# Mutating a minibinder against Symbiobacterium inorganic diphosphatase

Target, inorganic diphosphatase from Symbiobacterium: MQNVVDILVEIPRGSQNKYVWDPVRRRIRLDRVLHSSIHYPSDYGIVLGTHAEDGRPLDALVIVTIPTFPGCVLQGKVIGCLKTRDEKGEDIKIIAVPVHDPRLSQYETLADIAPHRLKEIEYFFHAYKELEGKQVEIQGWGTAAEAMAAIAAHRVKPE

Starting binder, 64 residues: QSWREILEELKPVVGEDRADYLKEAILEAKEFGLSREVVVDIFKRAFKGKLREILRRLIDELFQ

Structure prediction before any mutation:
């Protein structure tokens, strides 16, 4: 029904710091500083109310005009997903826009995003762990419907 | 093997309510027009090991 989810932002657009939510201590902590000069291309965090079998929440990248901050919760409209594979296996990242920004709230699909922006996002995830000796395979983009199916598969509490 | 039998394999692993929920989520994805192959790909990213295989078989049966 609703393609809007609550996203807890961990890492704001432009950050070289990789912040993570610590659910035990209920705080944001610095996990590491990225080893290269690369920076997060937009706000990045987790979809609240989700986790995979291994307990990790479903990741989301939120296209923003201006960065928010670590710990910010926003309502994100889901417009697509990015499929990847890394050292921990296959993964999927939700792509959303903030419902409260009128410049972006009418976006419906990834086709509404400038193609170069999508290339920058792909490049970021491909490259950001390279100097740490880790590889990330970009497997492709998925639709908003695919993203919603992924959210449903990761949902912690059934309706 | 029927989807009901596969669902009974899933229930002890994830619980009855979650098994029913996952079945309905697969059917909803099918109603949105996603192909069997796409739904399998999405669910394999959420589940690993034996649970991934049970869900793949459930998806296959629900798409027949």

The site centers on an alanine-rich target helix (A145 to H154) and the loop after it. Nearby are target strands carrying K83, E90 and I92, and a loop carrying E53.

Every structure and outcome here is computed, not measured. Each step mutates the baseline, the best binder so far. Residues belong to the binder unless marked as the target's.

## Step 1

Q: R18 hydrogen-bonds to the backbone of target A153 and R155, A25 grazes target A152, and R45 contacts the target strands. What do R18H, A25R and R45M do together?

A: They come out far behind in the prediction, with no reliable pose. Losing two hydrogen-bonding arginines is a plausible cause, but the mutations cannot be separated.

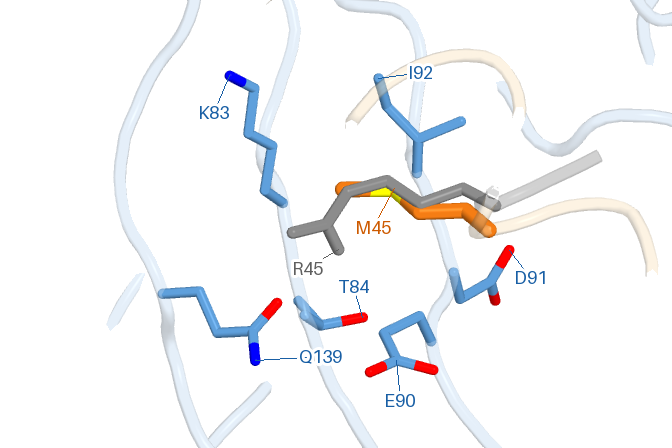
R45M overlaid on the baseline pose near target K83, E90, I92 and Q139, with the old side chain gray, the new one orange and target residues blue. Only one of the repeated predictions is pictured each time, with dashes for its possible hydrogen bonds; the discussion ignores those that don't recur across predictions.

## Step 2

Q: F47, like R18, contacts target A153. How does R18P with F47M fare?

A: The pair is predicted to be very harmful, leaving the binder's placement uncertain. Proline cannot supply arginine's hydrogen bonds and may distort helix 2, though F47M could contribute.

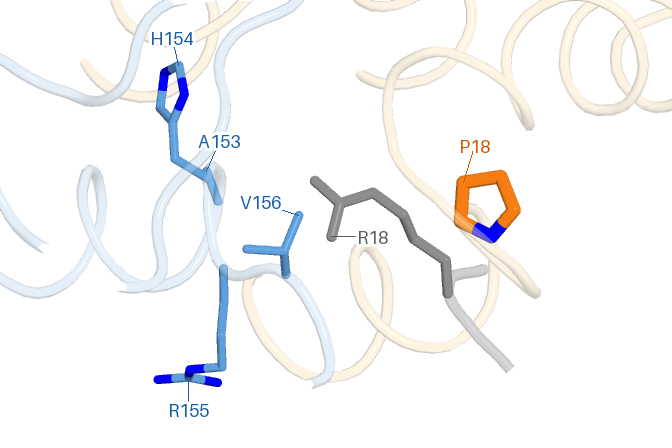
R18P beside target A153, H154, R155 and V156.

## Step 3

Q: F43, in helix 3, rests against target A153. What is the effect of F43L?

A: This mutation alone falls far behind in the prediction, and no dependable pose emerges. Leucine is also hydrophobic, so the ring's size or shape probably matters.

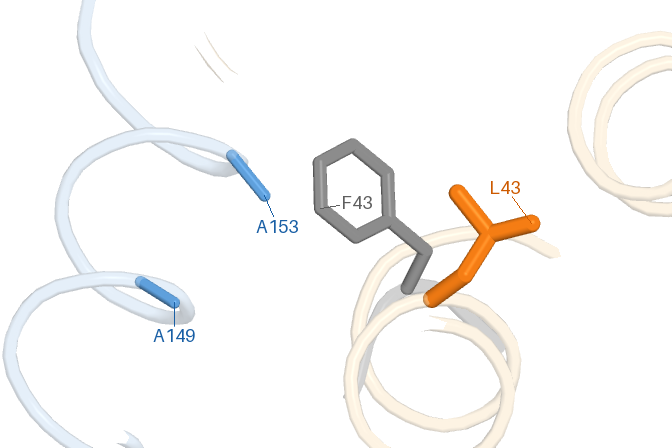
F43L with target A149 and A153.

## Step 4

Q: F32, in helix 2, has no consistent target contact. What happens with F32M?

A: It comes out ahead in the prediction and becomes the baseline. M32 packs against target A145, although R45 and K48 each give up a contact. A flexible, unbranched side chain may settle more easily onto this alanine-rich surface.

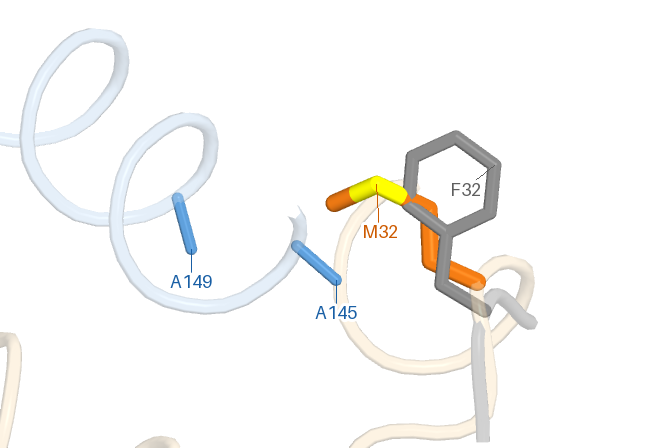
F32M with target A145 and A149.

## Step 5

Q: L22 and F47 brush target A153, and K48's backbone hydrogen-bonds to target E53. What follows from L22P, F47P and K48I?

A: The trio is predicted to be very harmful and yields no trustworthy pose. The prolines may disturb helix 2 and the loop after helix 3, but no single cause is isolated.

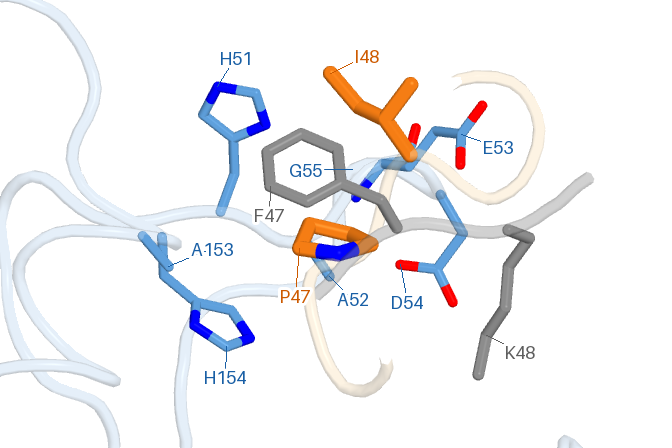
F47P and K48I overlaid on the baseline pose near target E53, A153 and H154.

## Step 6

Q: A29 grazes target A149, F43 packs against target A153, and F47 lightly touches target E53 and A153. How do A29S, F43A and F47Y fare?

A: The prediction puts them far behind. Y47 hydrogen-bonds to the backbone of target A153, but A43 loses touch with the target and A46 loses its backbone bond to target E53. Given step 3, the missing F43 ring is the leading suspect.

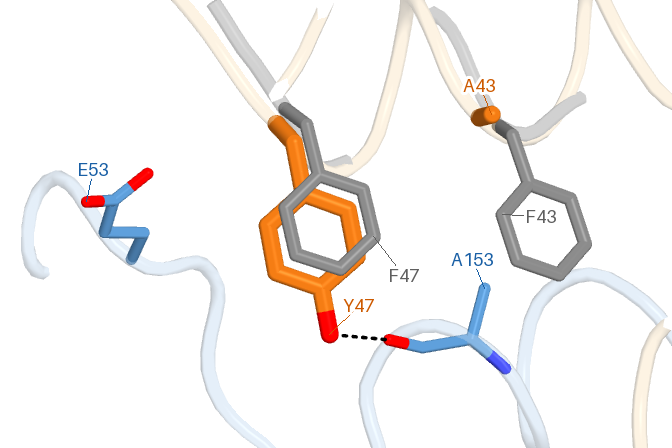
F47Y and F43A with target E53 and A153.

## Step 7

Q: V38 lies against target E146, L51 lies against target E53, and D60 has no regular target contact. What do V38T, L51T and D60N do?

A: They are predicted to be helpful, and all three carry forward. T38 keeps its packing, T51 hydrogen-bonds to target E53, and F47 now packs on that glutamate. N60 stays off the interface. Polar side chains may suit these acidic neighbors, but the credit cannot be divided.

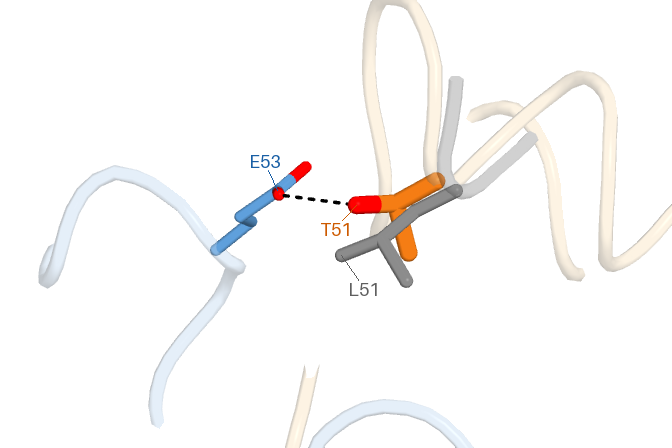
L51T beside target E53.

## Step 8

Q: R18 bonds to the target backbone, L22 skims target A153, and R45 bonds to target T84, D91 and Q139. What about R18F, L22Q and R45K?

A: This variant comes out far behind in the prediction, without a credible pose. As in step 1, both arginines are gone, which may strip away hydrogen bonds that position the binder.

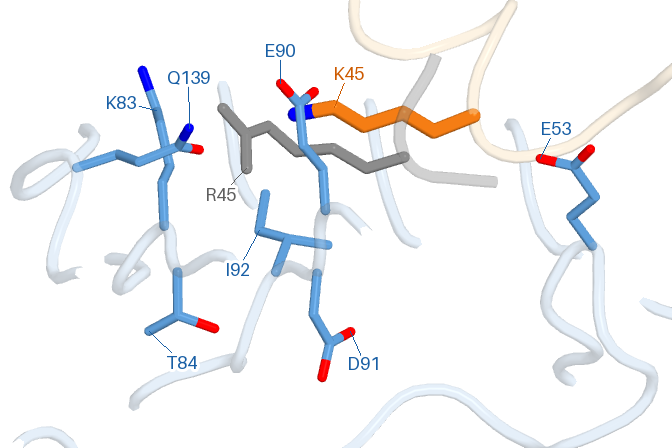
R45K among target K83, T84, E90, D91, I92 and Q139.

## Step 9

Q: I42 packs against target E146, A149 and A150. How does I42N compare?

A: It is predicted to be very harmful, and the binder finds no convincing placement. The alanines' methyl groups offer an amide no hydrogen-bond partners, so this spot likely needs a hydrophobic side chain.

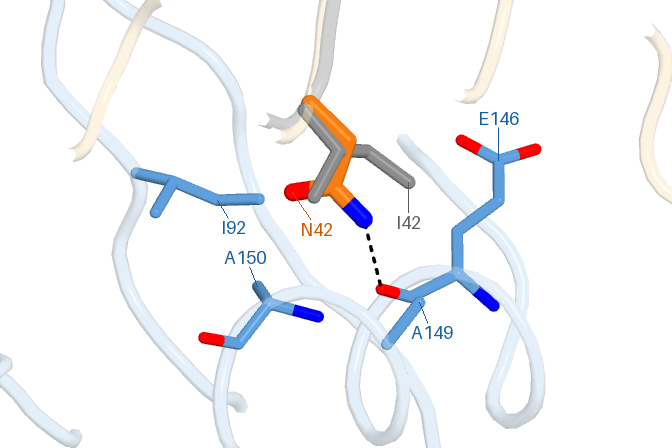
I42N with target I92, E146, A149 and A150.

## Step 10

Q: Y21 hydrogen-bonds to the backbone of target A152 and packs on target A152, R155 and P158. T51 bonds to target E53. What do Y21L and T51A do?

A: The pair comes out ahead in the prediction and joins the baseline, despite giving up both hydrogen bonds. L21 packs against target V156 and K157, while A51 only grazes target E53. D17 gains a salt bridge to target K157, and R18 swaps its backbone bond from target R155 to target H51. The smaller leucine may let helix 2 fit the target loop better.

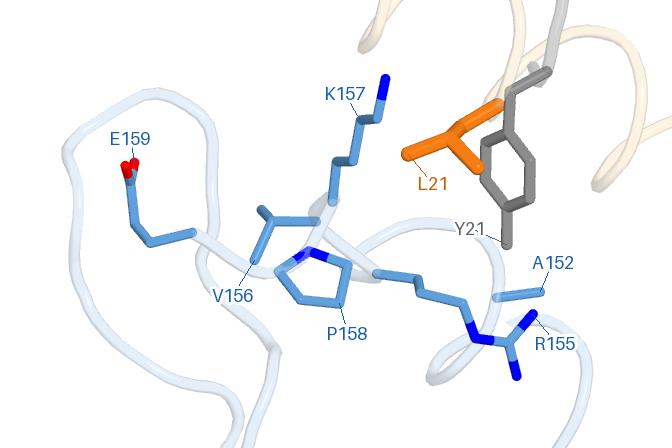
Y21L with target A152, R155, V156, K157 and P158.

## Step 11

Q: R18 now hydrogen-bonds to target H51 and the backbone of target A153, and packs on target V156. What does R18T do?

A: On its own, it is predicted to be very harmful. T18 makes no lasting target contact, and L21 slips off target V156. Threonine is probably too short to span arginine's partners.

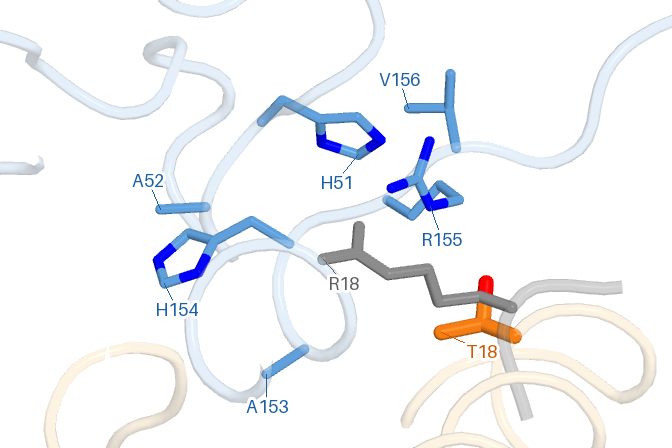
R18T with target H51, A153 and V156.

## Step 12

Q: M32 covers target A145, M148 and A149. A46 touches target H154 and shares a backbone hydrogen bond with target E53. How do M32W and A46Y fare?

A: They land far behind in the prediction. W32 moves toward the target's N-terminus, and Y46 reaches target I92 but lacks the backbone bond. R18 also loses its hydrogen bonds. Either bulky ring, or both, may push the binder out of position.

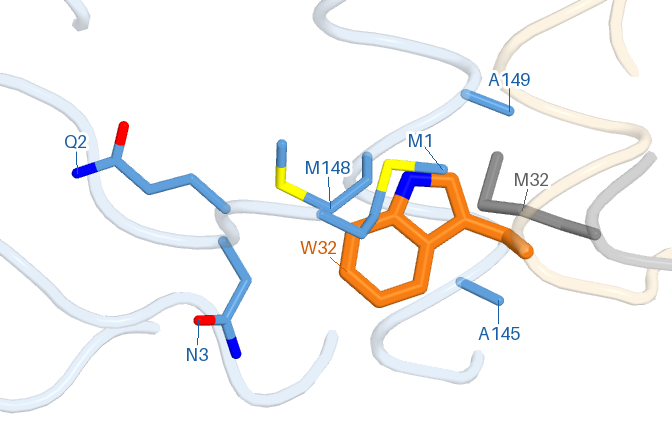
M32W with target M1, Q2, N3, A145, M148 and A149.

## Step 13

Q: R45 packs on target K83, E90, D91 and I92, and hydrogen-bonds to target Q139 and the backbone of target T84 and D91. What does R45K do alone?

A: It comes out far behind in the prediction. K45 forms a salt bridge with target E90 but loses those hydrogen bonds, and D41 loses its salt bridge to target K83. Charge alone seems insufficient, probably because arginine's broad guanidinium group can serve several partners at once.

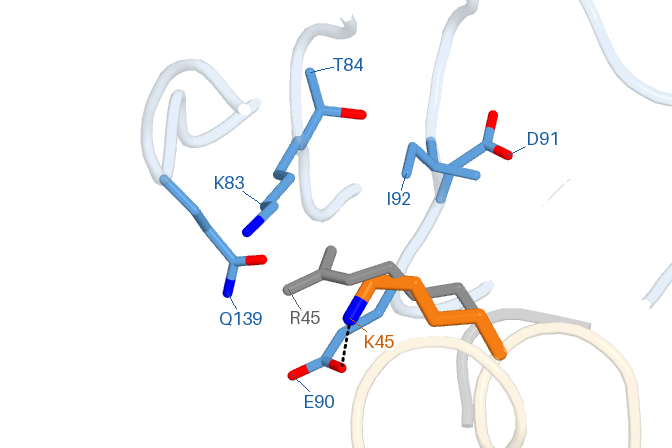
R45K with target K83, T84, E90, D91, I92 and Q139.

## Step 14

Q: F47 lies against target E53. What is the effect of F47Y alone?

A: It is predicted to be harmless but no improvement, so the baseline keeps F47. Y47 adds a hydrogen bond to the backbone of target A153, while R18 loses its bond there and one to target H51. The gain and losses may cancel.

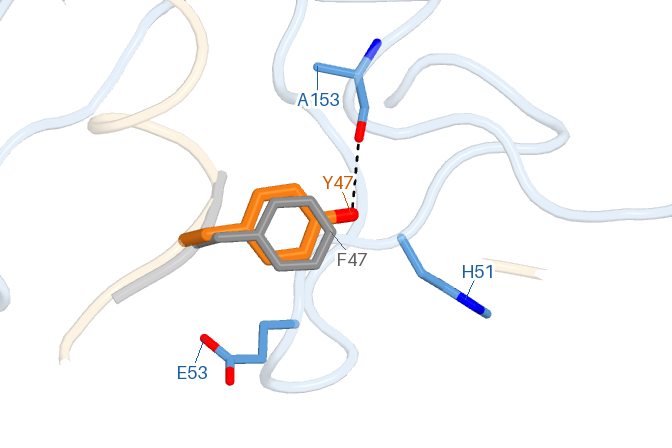
F47Y with target H51, E53 and A153.

## Step 15

Q: D17 pairs with target K157, R18 bonds to target H51 and A153, and F47 packs on target E53. What follows from D17Q, R18A and F47Y?

A: The set is predicted to be very harmful. Q17 loses the salt bridge, A18 touches only target V156, and L21 leaves the target loop. Since F47Y alone is neutral, the other two mutations are the likelier causes, and step 11 points toward R18A.

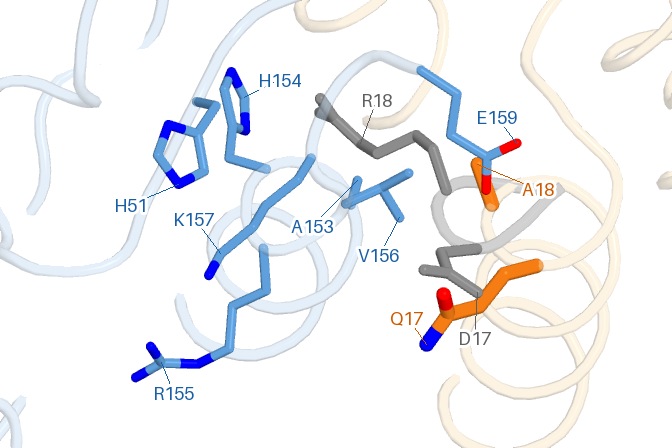
R18A and D17Q with target H51, A153, V156 and K157.

## Step 16

Q: L21 packs against target V156 and K157. How does L21Y fare?

A: Restoring tyrosine comes out behind in the prediction, so leucine stays. Y21 packs on target P158 instead, and R18 loses a hydrogen bond to target H51. This suggests that leucine's fit contributes to the gain in step 10.

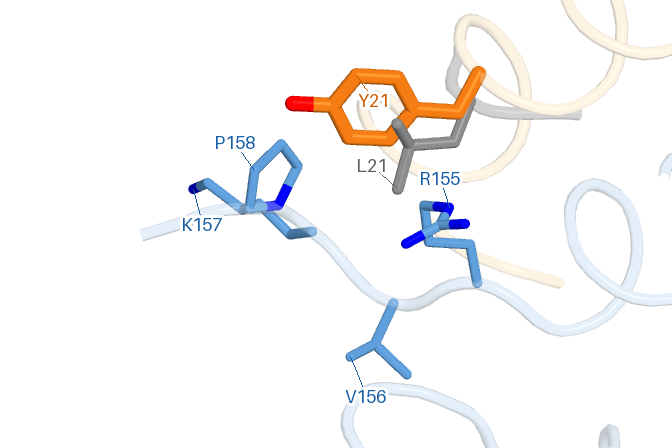
L21Y with target R155, V156, K157 and P158.

## The best design and what the target wants

The best design combines Y21L, F32M, V38T, L51A and D60N, and comes out far ahead of the start in the prediction.

Final binder: QSWREILEELKPVVGEDRADLLKEAILEAKEMGLSRETVVDIFKRAFKGKAREILRRLINELFQ

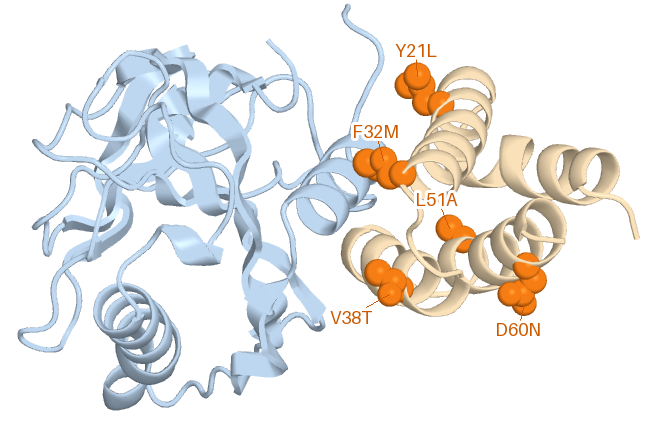
The whole final complex, with the target pale blue, the binder pale orange and side chains that differ from the start as orange spheres.

The predictions favor hydrophobic cover for the target's alanine-rich helix: flexible M32 on target A145, M148 and A149, I42 on target A149 and A150, and the F43 ring on target A153. They also favor two arginines, with R18 bonding to target H51 and A153, and R45 to target T84, D91 and Q139.

At the target loop around V156 and K157, leucine is preferred to tyrosine at position 21, and D17 supplies a complementary charge. Position 47 tolerates phenylalanine or tyrosine.

The predictions argue against shortening either arginine, making position 42 polar or shrinking F43. Prolines at the interface, and bulky rings at positions 32 and 46, also fare poorly, though they appear only in combined mutations.